User: The target is an XRE family transcriptional regulator from the Bacteroidota/Chlorobiota group: MKESMRILPKGKKILLRVGENIKLARLRRKITTEQIAERAGISRATLWQIEKGTHTVTMGAYFQVLFALGMEQDFLKLAADDELGRKLQDAGLVPKERAPKKKMNNGNHN

The starting antibody Fv, numbered sequentially along its heavy (H:) and light (L:) chains, is: VH: QITLKESGPTLVKPTQTLTLTCTFSGFSLDTVFVWFSWIRQPPGKALEWLALIASSDNEYNNPSLKSRLTVTKDTSKNQVVLTMTNMDPVDTATYYCARSWGDLAFDYWGQGTLVTVSS VL: DIQMTQSPSSLSTSVGDRVTITCRASQGIDSELAWYQQKPGKAPKLLIYEASKLQSGVASRFSGSGSGTDFTFTISSLQPEDVATYFCQQGVDILSTFGQGTKLEIK

In silico complex, binder last:
């Protein structure tokens, strides 16, 4: 049996939004799935999964798609501006923690 | 049952601002991958895409009209609103709102509203 | 912009006949093409998406084929209710563009 990582409901919605953003960025450039997949060195099937925000696709594949779109610098922004961490440090408090929850459904329309 | 319906003025004078509202029912406006477009059709001519607003509220505009168009979404009222400034007689057309899901194939359309721009 | 060119611009034929309409894109669009039917005074109705996939609730006499730049829309046996204008539309660019339409009439 293959078990998948548990993604909290809020996390699944964020990943869906990431997939949506990637698809819209491609459509804004009028590039086909075949063209982007070739540039990123991935299959078209993997690209379709990325554009749906599928959590089981590797971070490297997401990066390669963003690189092919000329948006690779977005990866540098991940966790770079940690306003919450600064506020917790200023208050002298322990950072908040949360536990994983069960997987949510992905949106899909094609 | 999914429905979309355009509402707004049918007669606008040159230089005025047009505001059209698309009211919809039968599904949630906040669904990821649900996109709303405004599309117009001058009498006897091809359809012309104007703008799209994504589920994330990102707006995409036809470059030839970019400075004139604003699209907004009001989830609480189930409405998408088009604002188009500096109207001209060449903007006379039937204006449609249309929905797509995860692509740019428009599966649901409003009935359309004819907007005439004249003095 | 991706230009969509339809042929013919108008067509008059008989009930029961096979109807073929073509659409050509000015650049490759893979299979990101839709076909619409529009009757006078009405909004377009989606018939075909992804070049060949039939939209739910659409009669099976409608079909589409093609990829790349050349696409074909077919009505296998024309019915009286099929009198309309038909448009193709590319979906690879967010700036969607539509063909000029093909007006279909019955003799």
């Amino acid at each position: 049996m293959k078990e998948s990582m548990r993604i909290l409901p809020k996390g699944k919605k964020i990943l869906l939004r990431v997939g949506e953003n990637i698809k819209l960025a491609r459509l804004r450039r009028k590039i086909t799935t075949e063209q982007i997949a070739e540039r990123a060195g991935i299959s078209r099937a993997t690209l379709w999964q990325i554009e749906k925000g599928t959590h089981t696709v590797t971070m490297g594949a997401y990066f390669q798609v963003l690189f092919a779109l000329g948006m690779e610098q977005d990866f540098l922004k991940l966790a770079a501006d940690d306003e919450l961490g600064r506020k917790l440090q200023d208050a002298g408090l322990v950072p908040k923690e949360r536990a994983p929850k069960k997987k949510m459904n992905n949106g899909n329309h094609n | 049952q999914i429905t979309l319906k355009e509402s707004g003025p049918t007669l606008v004078k040159p230089t005025q601002t047009l505001t059209l509202t698309c009211t919809f029912s039968g599904f949630s406006l906040d669904t990821v991958f649900v996109w709303f477009s405004w599309i117009r059709q001058p009498p006897g001519k091809a359809l012309e895409w104007l703008a799209l607003i994504a589920s994330s509220d990102n707006e995409y505009n036809n470059p030839s009209l970019k400075s004139r168009l604003t699209v907004t979404k009001d989830t609480s009222k189930n409405q998408v609103v088009l604002t188009m400034t500096n109207m001209d007689p060449v903007d006379t057309a039937t204006y449609y709102c249309a929905r797509s899901w995860g692509d740019l194939a428009f599966d649901y359309w409003g009935q359309g509203t004819l907007v005439t721009v004249s003095s | 912009d991706i230009q969509m060119t339809q042929s013919p611009s108008s067509l008059s034929t008989s009930v029961g006949d096979r109807v073929t309409i073509t659409c050509r894109a000015s650049q490759g669009i893979d299979s990101e093409l839709a076909w619409y039917q529009q009757k006078p005074g009405k909004a377009p109705k989606l018939l075909i998406y992804e070049a060949s996939k039939l939209q739910s609730g659409v009669a099976s006499r409608f079909s589409g084929s093609g990829s790349g730049t050349d696409f074909t829309f077919t009505i296998s046996s024309l019915q009286p209710e099929d009198v309309a204008t038909y448009f193709c539309q590319q979906g690879v660019d967010i700036l969607s563009t539509f063909g000029q339409g093909t007006k279909l009439e019955i003799k």

Advisor: All structures here are predicted, and the binding outcomes are computed from them rather than measured.

User: L:G28 grazes target T32, while L:D30 packs against and hydrogen-bonds to T32 near the like-charged E34. Does L:G28→S/L:D30→N make this a weaker binder?

Advisor: Yes, predicted to be far weaker. No reliable pose emerges, so contacts cannot explain the loss or assign it to either substitution. The start remains the working design.

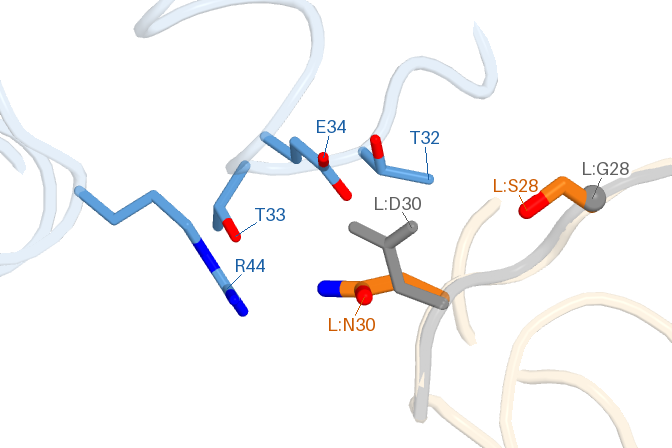
L:G28→S/L:D30→N overlaid on the earlier pose, with old side chains gray, new ones orange, and target T32, T33, E34 and R44 blue. The close-ups each come from a single predicted structure, whose polar contacts are dashed; the discussion ignores those that don't recur across predictions.

User: H:S55 hydrogen-bonds to target E20, L:G91 brushes L27, and L:V92 rests on T32. Does H:S55→N/L:G91→V/L:V92→Y weaken or strengthen binding?

Advisor: It sharply weakens predicted binding, and the binder cannot be placed with confidence. All three side chains grow, so crowding is possible, though no single culprit is isolated.

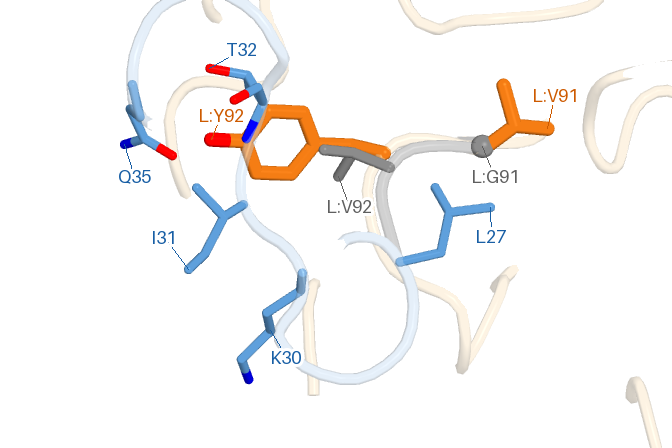
L:G91→V/L:V92→Y overlaid on the earlier pose beside target L27, K30, I31, T32 and Q35.

User: H:V34, in CDR-H1, only skims target E20. Assume H:V34→Y is introduced. Is binding predicted to drop?

Advisor: Yes, predicted to drop steeply, with no dependable pose. Its neighbors H:F33 and H:W35 both grip target E20, and a bulky ring between them may distort that loop.

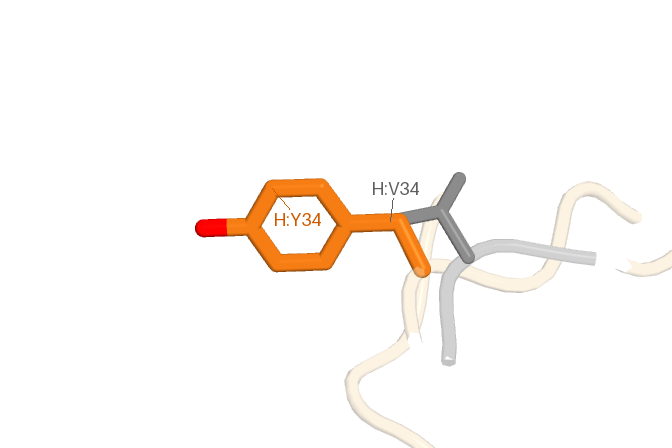
H:V34→Y, with no target residue near enough to draw.

User: H:S55, in CDR-H2, makes that hydrogen bond to target E20. Up, down or flat: how does H:S55→T alone affect binding?

Advisor: Down, in the prediction, and the pose is uncertain. Threonine keeps the hydroxyl, so its extra methyl may crowd the site or turn the hydroxyl away from the carboxylate.

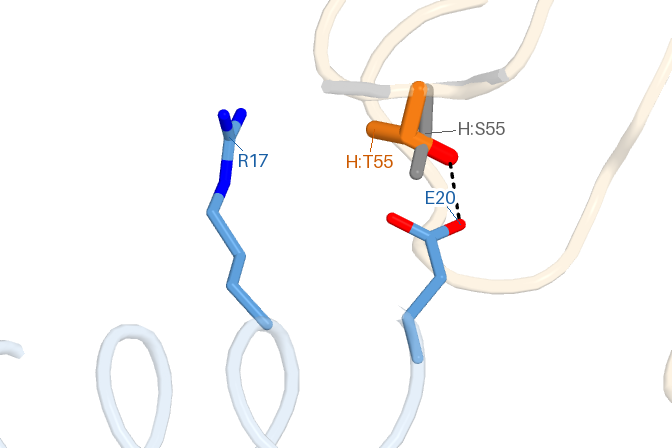
H:S55→T beside target R17 and E20.

User: H:S56 lightly touches target R17, E20 and N21, H:Y60 lies against L24 and R28, and L:V92 meets T32. How's binding affected by H:S56→N/H:Y60→F/L:V92→T?

Advisor: Negatively, as modelled. H:F60 keeps both partners and H:N56 grazes N21 and L24, but L:T92 has no stable contact. H:L104 comes off L27, and L:I94 loses its backbone hydrogen bond to L27 and its packing against R28. That loosening probably contributes, and the start is still the working design.

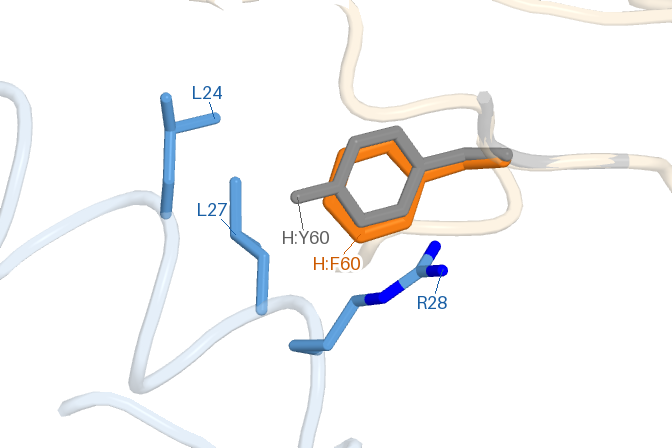
H:Y60→F beside target L24, L27 and R28, with the old binder overlaid on the new pose.

User: H:S56 has only those light contacts, H:N58 just reaches target N21, and L:I29 brushes T32. Does H:S56→Q/H:N58→R/L:I29→L make this a weaker binder?

Advisor: No, a stronger one by prediction, and it becomes the working design. H:Q56 packs against R17, while H:R58 forms a salt bridge with E20 and a hydrogen bond to N21. L:L29 still only brushes T32, but L:Q27 and L:V92 gain contacts with K30. The longer CDR-H2 side chains plausibly reach the target helix better, although the three substitutions share the credit.

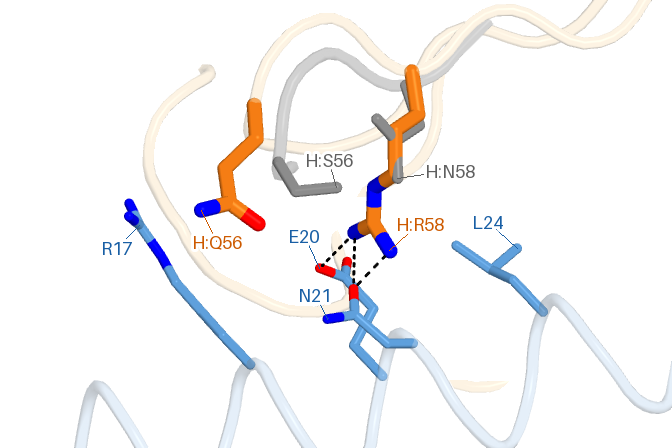
H:S56→Q/H:N58→R beside target R17, E20, N21 and L24.

User: H:A54, in CDR-H2, sits just within reach of target E20 and L24. Does H:A54→L weaken or strengthen binding?

Advisor: It greatly weakens computed binding, leaving no trustworthy pose. There is probably too little room for a leucine here.

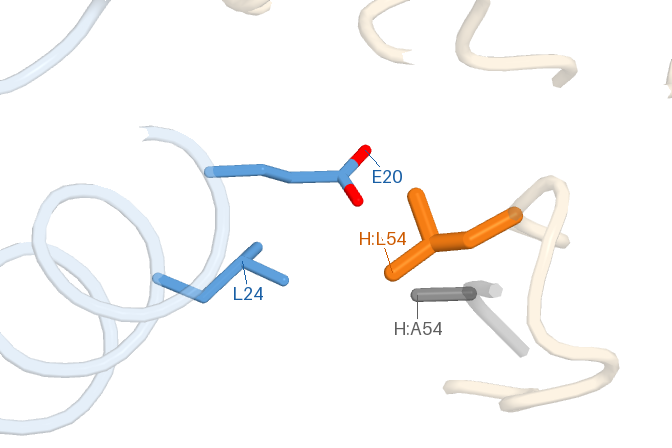
H:A54→L beside target E20 and L24.

User: In the working design, L:D30 packs against and hydrogen-bonds to target T32, pairs with R44 and lies near E34. Assume L:D30→S is introduced. Is binding predicted to drop?

Advisor: No, predicted to stay about level, so the aspartate stays. Serine keeps only the T32 packing. Relief from repulsion by E34 may offset the lost hydrogen bond and salt bridge.

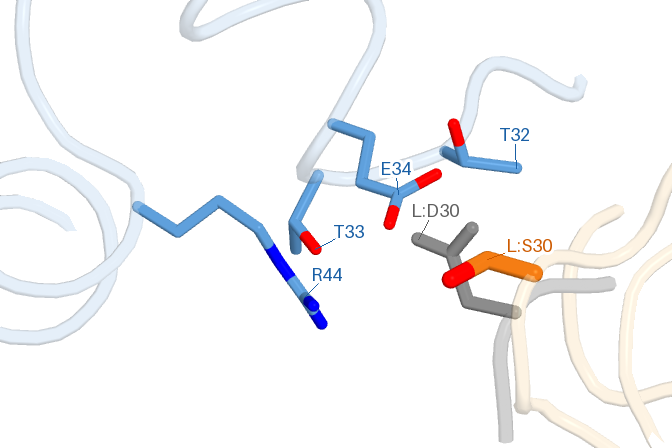
L:D30→S beside target T32, T33, E34 and R44.

User: H:V34 still only skims target E20. Up, down or flat: how does H:V34→N affect binding?

Advisor: Up, in the prediction, and it joins the working design. H:N34 makes no lasting target contact, but H:F33 gains packing against K52 and H:R58 against N21, while H:Y60 leaves R28. The effect looks indirect: a compact polar residue may shape the loop favorably where tyrosine is too large.

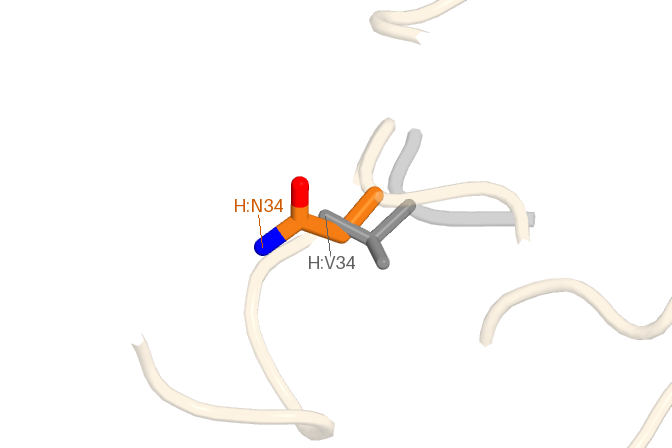
H:V34→N, with no target residue near enough to draw.

User: L:S31, in CDR-L1, has no consistent target contact. How's binding affected by L:S31→D?

Advisor: It isn't, really, as modelled, so the working design is unchanged. L:D31 merely grazes target R44, probably too loosely to help, and H:R58 loses its packing against N21.

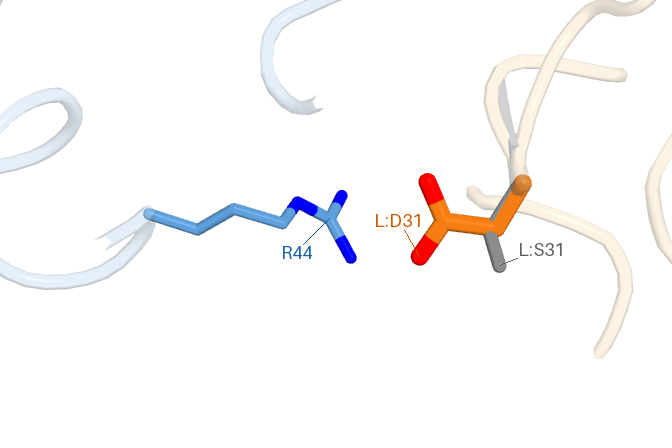
L:S31→D beside target R44.

User: H:S55 hydrogen-bonds to target E20, H:Y60 rests on L24, and L:D93 on K30. Does H:S55→R/H:Y60→L/L:D93→R make this a weaker binder?

Advisor: Yes, predicted weaker. H:R55 forms a salt bridge with E20 and a hydrogen bond to N21, but presses against the positively charged R17. H:L60 contacts L24, L27 and R28, and L:R93 stays on K30. H:Q56 and H:R58 lose packing, and L:D30 trades its T32 hydrogen bond for one to T33. Repulsion and crowding in CDR-H2 may outweigh the new contacts, though the substitutions cannot be separated.

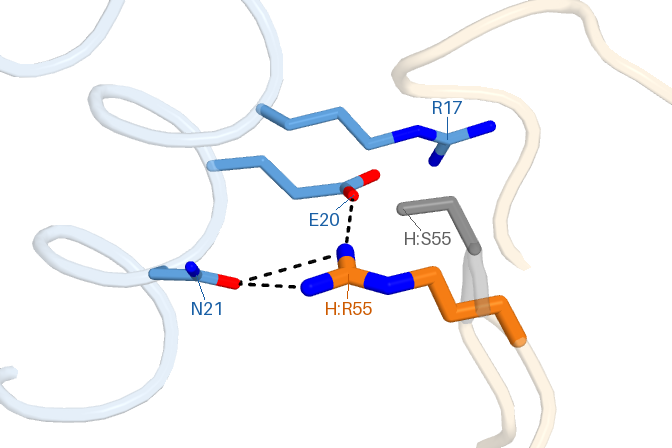
H:S55→R beside target R17, E20 and N21.

User: L:D30 hydrogen-bonds to target T32 and the backbone of E34, close to that residue's charge, while L:S31 has no regular partner. Does L:D30→S/L:S31→D weaken or strengthen binding?

Advisor: Neither; predicted binding is about steady, and the pair is not kept. L:S30 packs against T32 and hydrogen-bonds to E34, L:D31 forms a salt bridge with R44, and L:I94 gains R28, while H:R58 loses packing against N21. This looks like an even exchange of contacts.

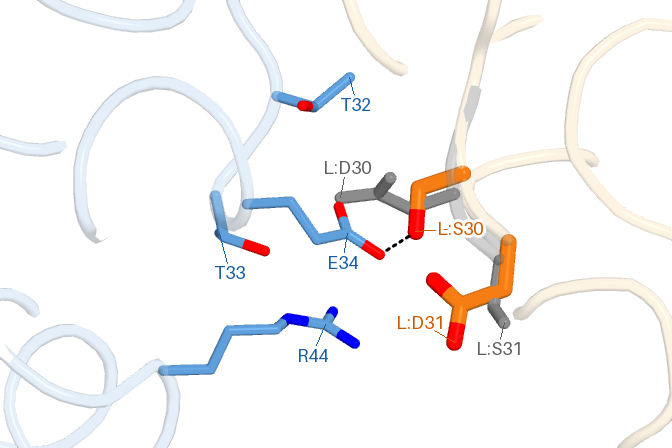
L:D30→S/L:S31→D beside target T32, T33, E34 and R44.

User: H:L104, in CDR-H3, lies against target L27, and L:D30 holds T32 and the E34 backbone. Assume H:L104→Y/L:D30→S is introduced. Is binding predicted to drop?

Advisor: Yes, predicted to drop a long way. H:Y104 still meets L27, L:S30 hydrogen-bonds to E34 and R44, and L:E32 gains a salt bridge with R26, while H:V32 loses K13 and H:R58 its N21 packing. These contacts do not explain so large a fall. Since L:D30→S is roughly neutral in other designs, the bulkier tyrosine is the likelier cause.

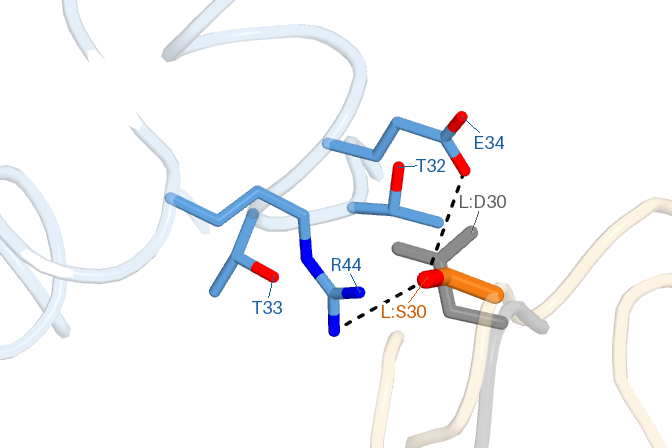
L:D30→S beside target T32, T33, E34 and R44.

User: Neither H:A105, in CDR-H3, nor L:S31 touches the target consistently. Up, down or flat: how does H:A105→Y/L:S31→D affect binding?

Advisor: Up, by prediction, and both enter the working design. H:Y105 has no stable target contact, but L:D31 forms a salt bridge with R44. L:E32 pairs with R26 and packs against T32, and H:Y60 regains R28, though H:R58 loses its N21 packing. Because L:S31→D alone is flat, the tyrosine seems to matter, perhaps by adjusting how the two chains sit together and present these acidic residues.

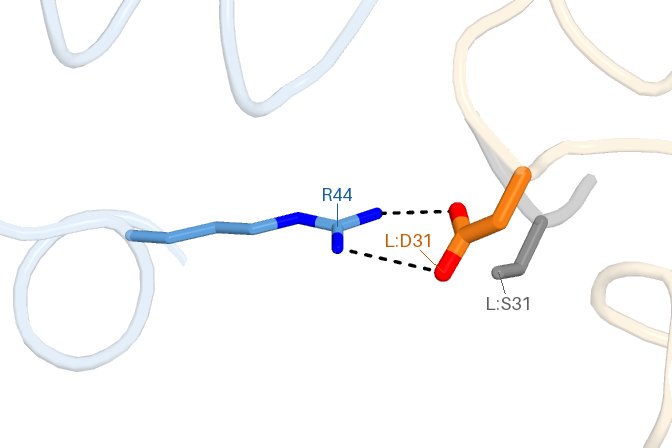
L:S31→D beside target R44.

User: H:S55 hydrogen-bonds to target E20. L:E32 bridges R26 and R44, rests on T32 and hydrogen-bonds to T33, while L:I94 holds L27 through packing and a backbone hydrogen bond. How's binding affected by H:S55→E/L:E32→V/L:I94→L?

Advisor: Very negatively, as modelled, with no convincing pose. Valine cannot make the salt bridges of L:E32, and H:E55 would put a negative charge beside E20. Either could hurt, and the part played by L:I94→L is unknown.

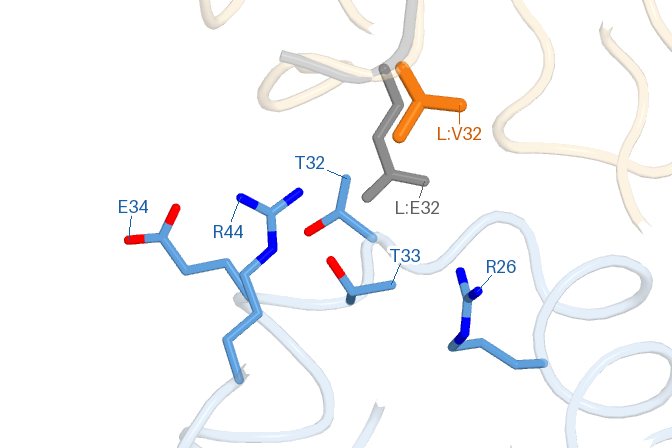
L:E32→V overlaid on the earlier pose beside target R26, T32, T33, E34 and R44.

User: Which design comes out best overall?

Advisor: The one carrying H:V34→N/H:S56→Q/H:N58→R/H:A105→Y/L:I29→L/L:S31→D: VH: QITLKESGPTLVKPTQTLTLTCTFSGFSLDTVFNWFSWIRQPPGKALEWLALIASQDREYNNPSLKSRLTVTKDTSKNQVVLTMTNMDPVDTATYYCARSWGDLYFDYWGQGTLVTVSS VL: DIQMTQSPSSLSTSVGDRVTITCRASQGLDDELAWYQQKPGKAPKLLIYEASKLQSGVASRFSGSGSGTDFTFTISSLQPEDVATYFCQQGVDILSTFGQGTKLEIK

Its predicted binding is far better than the start's, with moderate confidence in the interface.

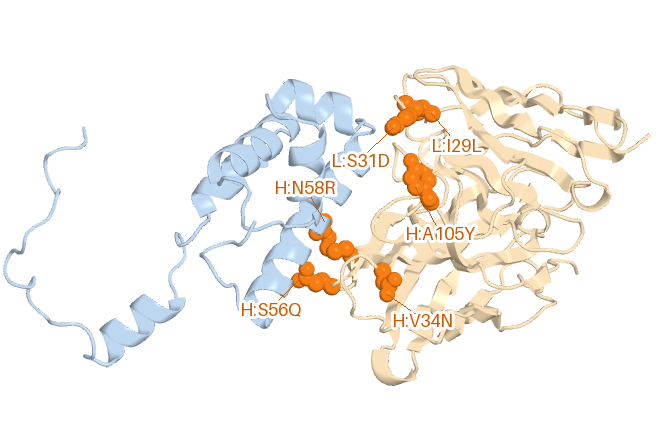
The final complex, with the target pale blue, the binder pale orange and side chains that differ from the start as orange spheres.

User: What does this target want from a binder?

Advisor: Along the target helix from K13 to R28, the predictions favor hydrophobic and aromatic packing from H:V32, H:F33, H:W35 and H:Y60, with aliphatic H:L104 and L:I94 on L27. Target E20 is the polar anchor, hydrogen-bonded by H:W35, the H:F33 backbone and the small H:S55. Long polar side chains at H:56 and H:58, favored as part of a group, reach R17 and N21.

On the light chain, the favored design sets acidic L:D31 against target R44 and L:E32 against both R26 and R44, while L:V92 covers K30 to T32. L:30 accepts aspartate or serine. Positions without direct contact also appear to count, namely asparagine at H:34 and tyrosine at H:105 alongside L:D31.

The predictions disfavor bulk at H:34 and H:54, and probably at H:104. Every design replacing H:S55 fares worse, although only threonine is tested alone, and added contacts do not by themselves mean stronger predicted binding.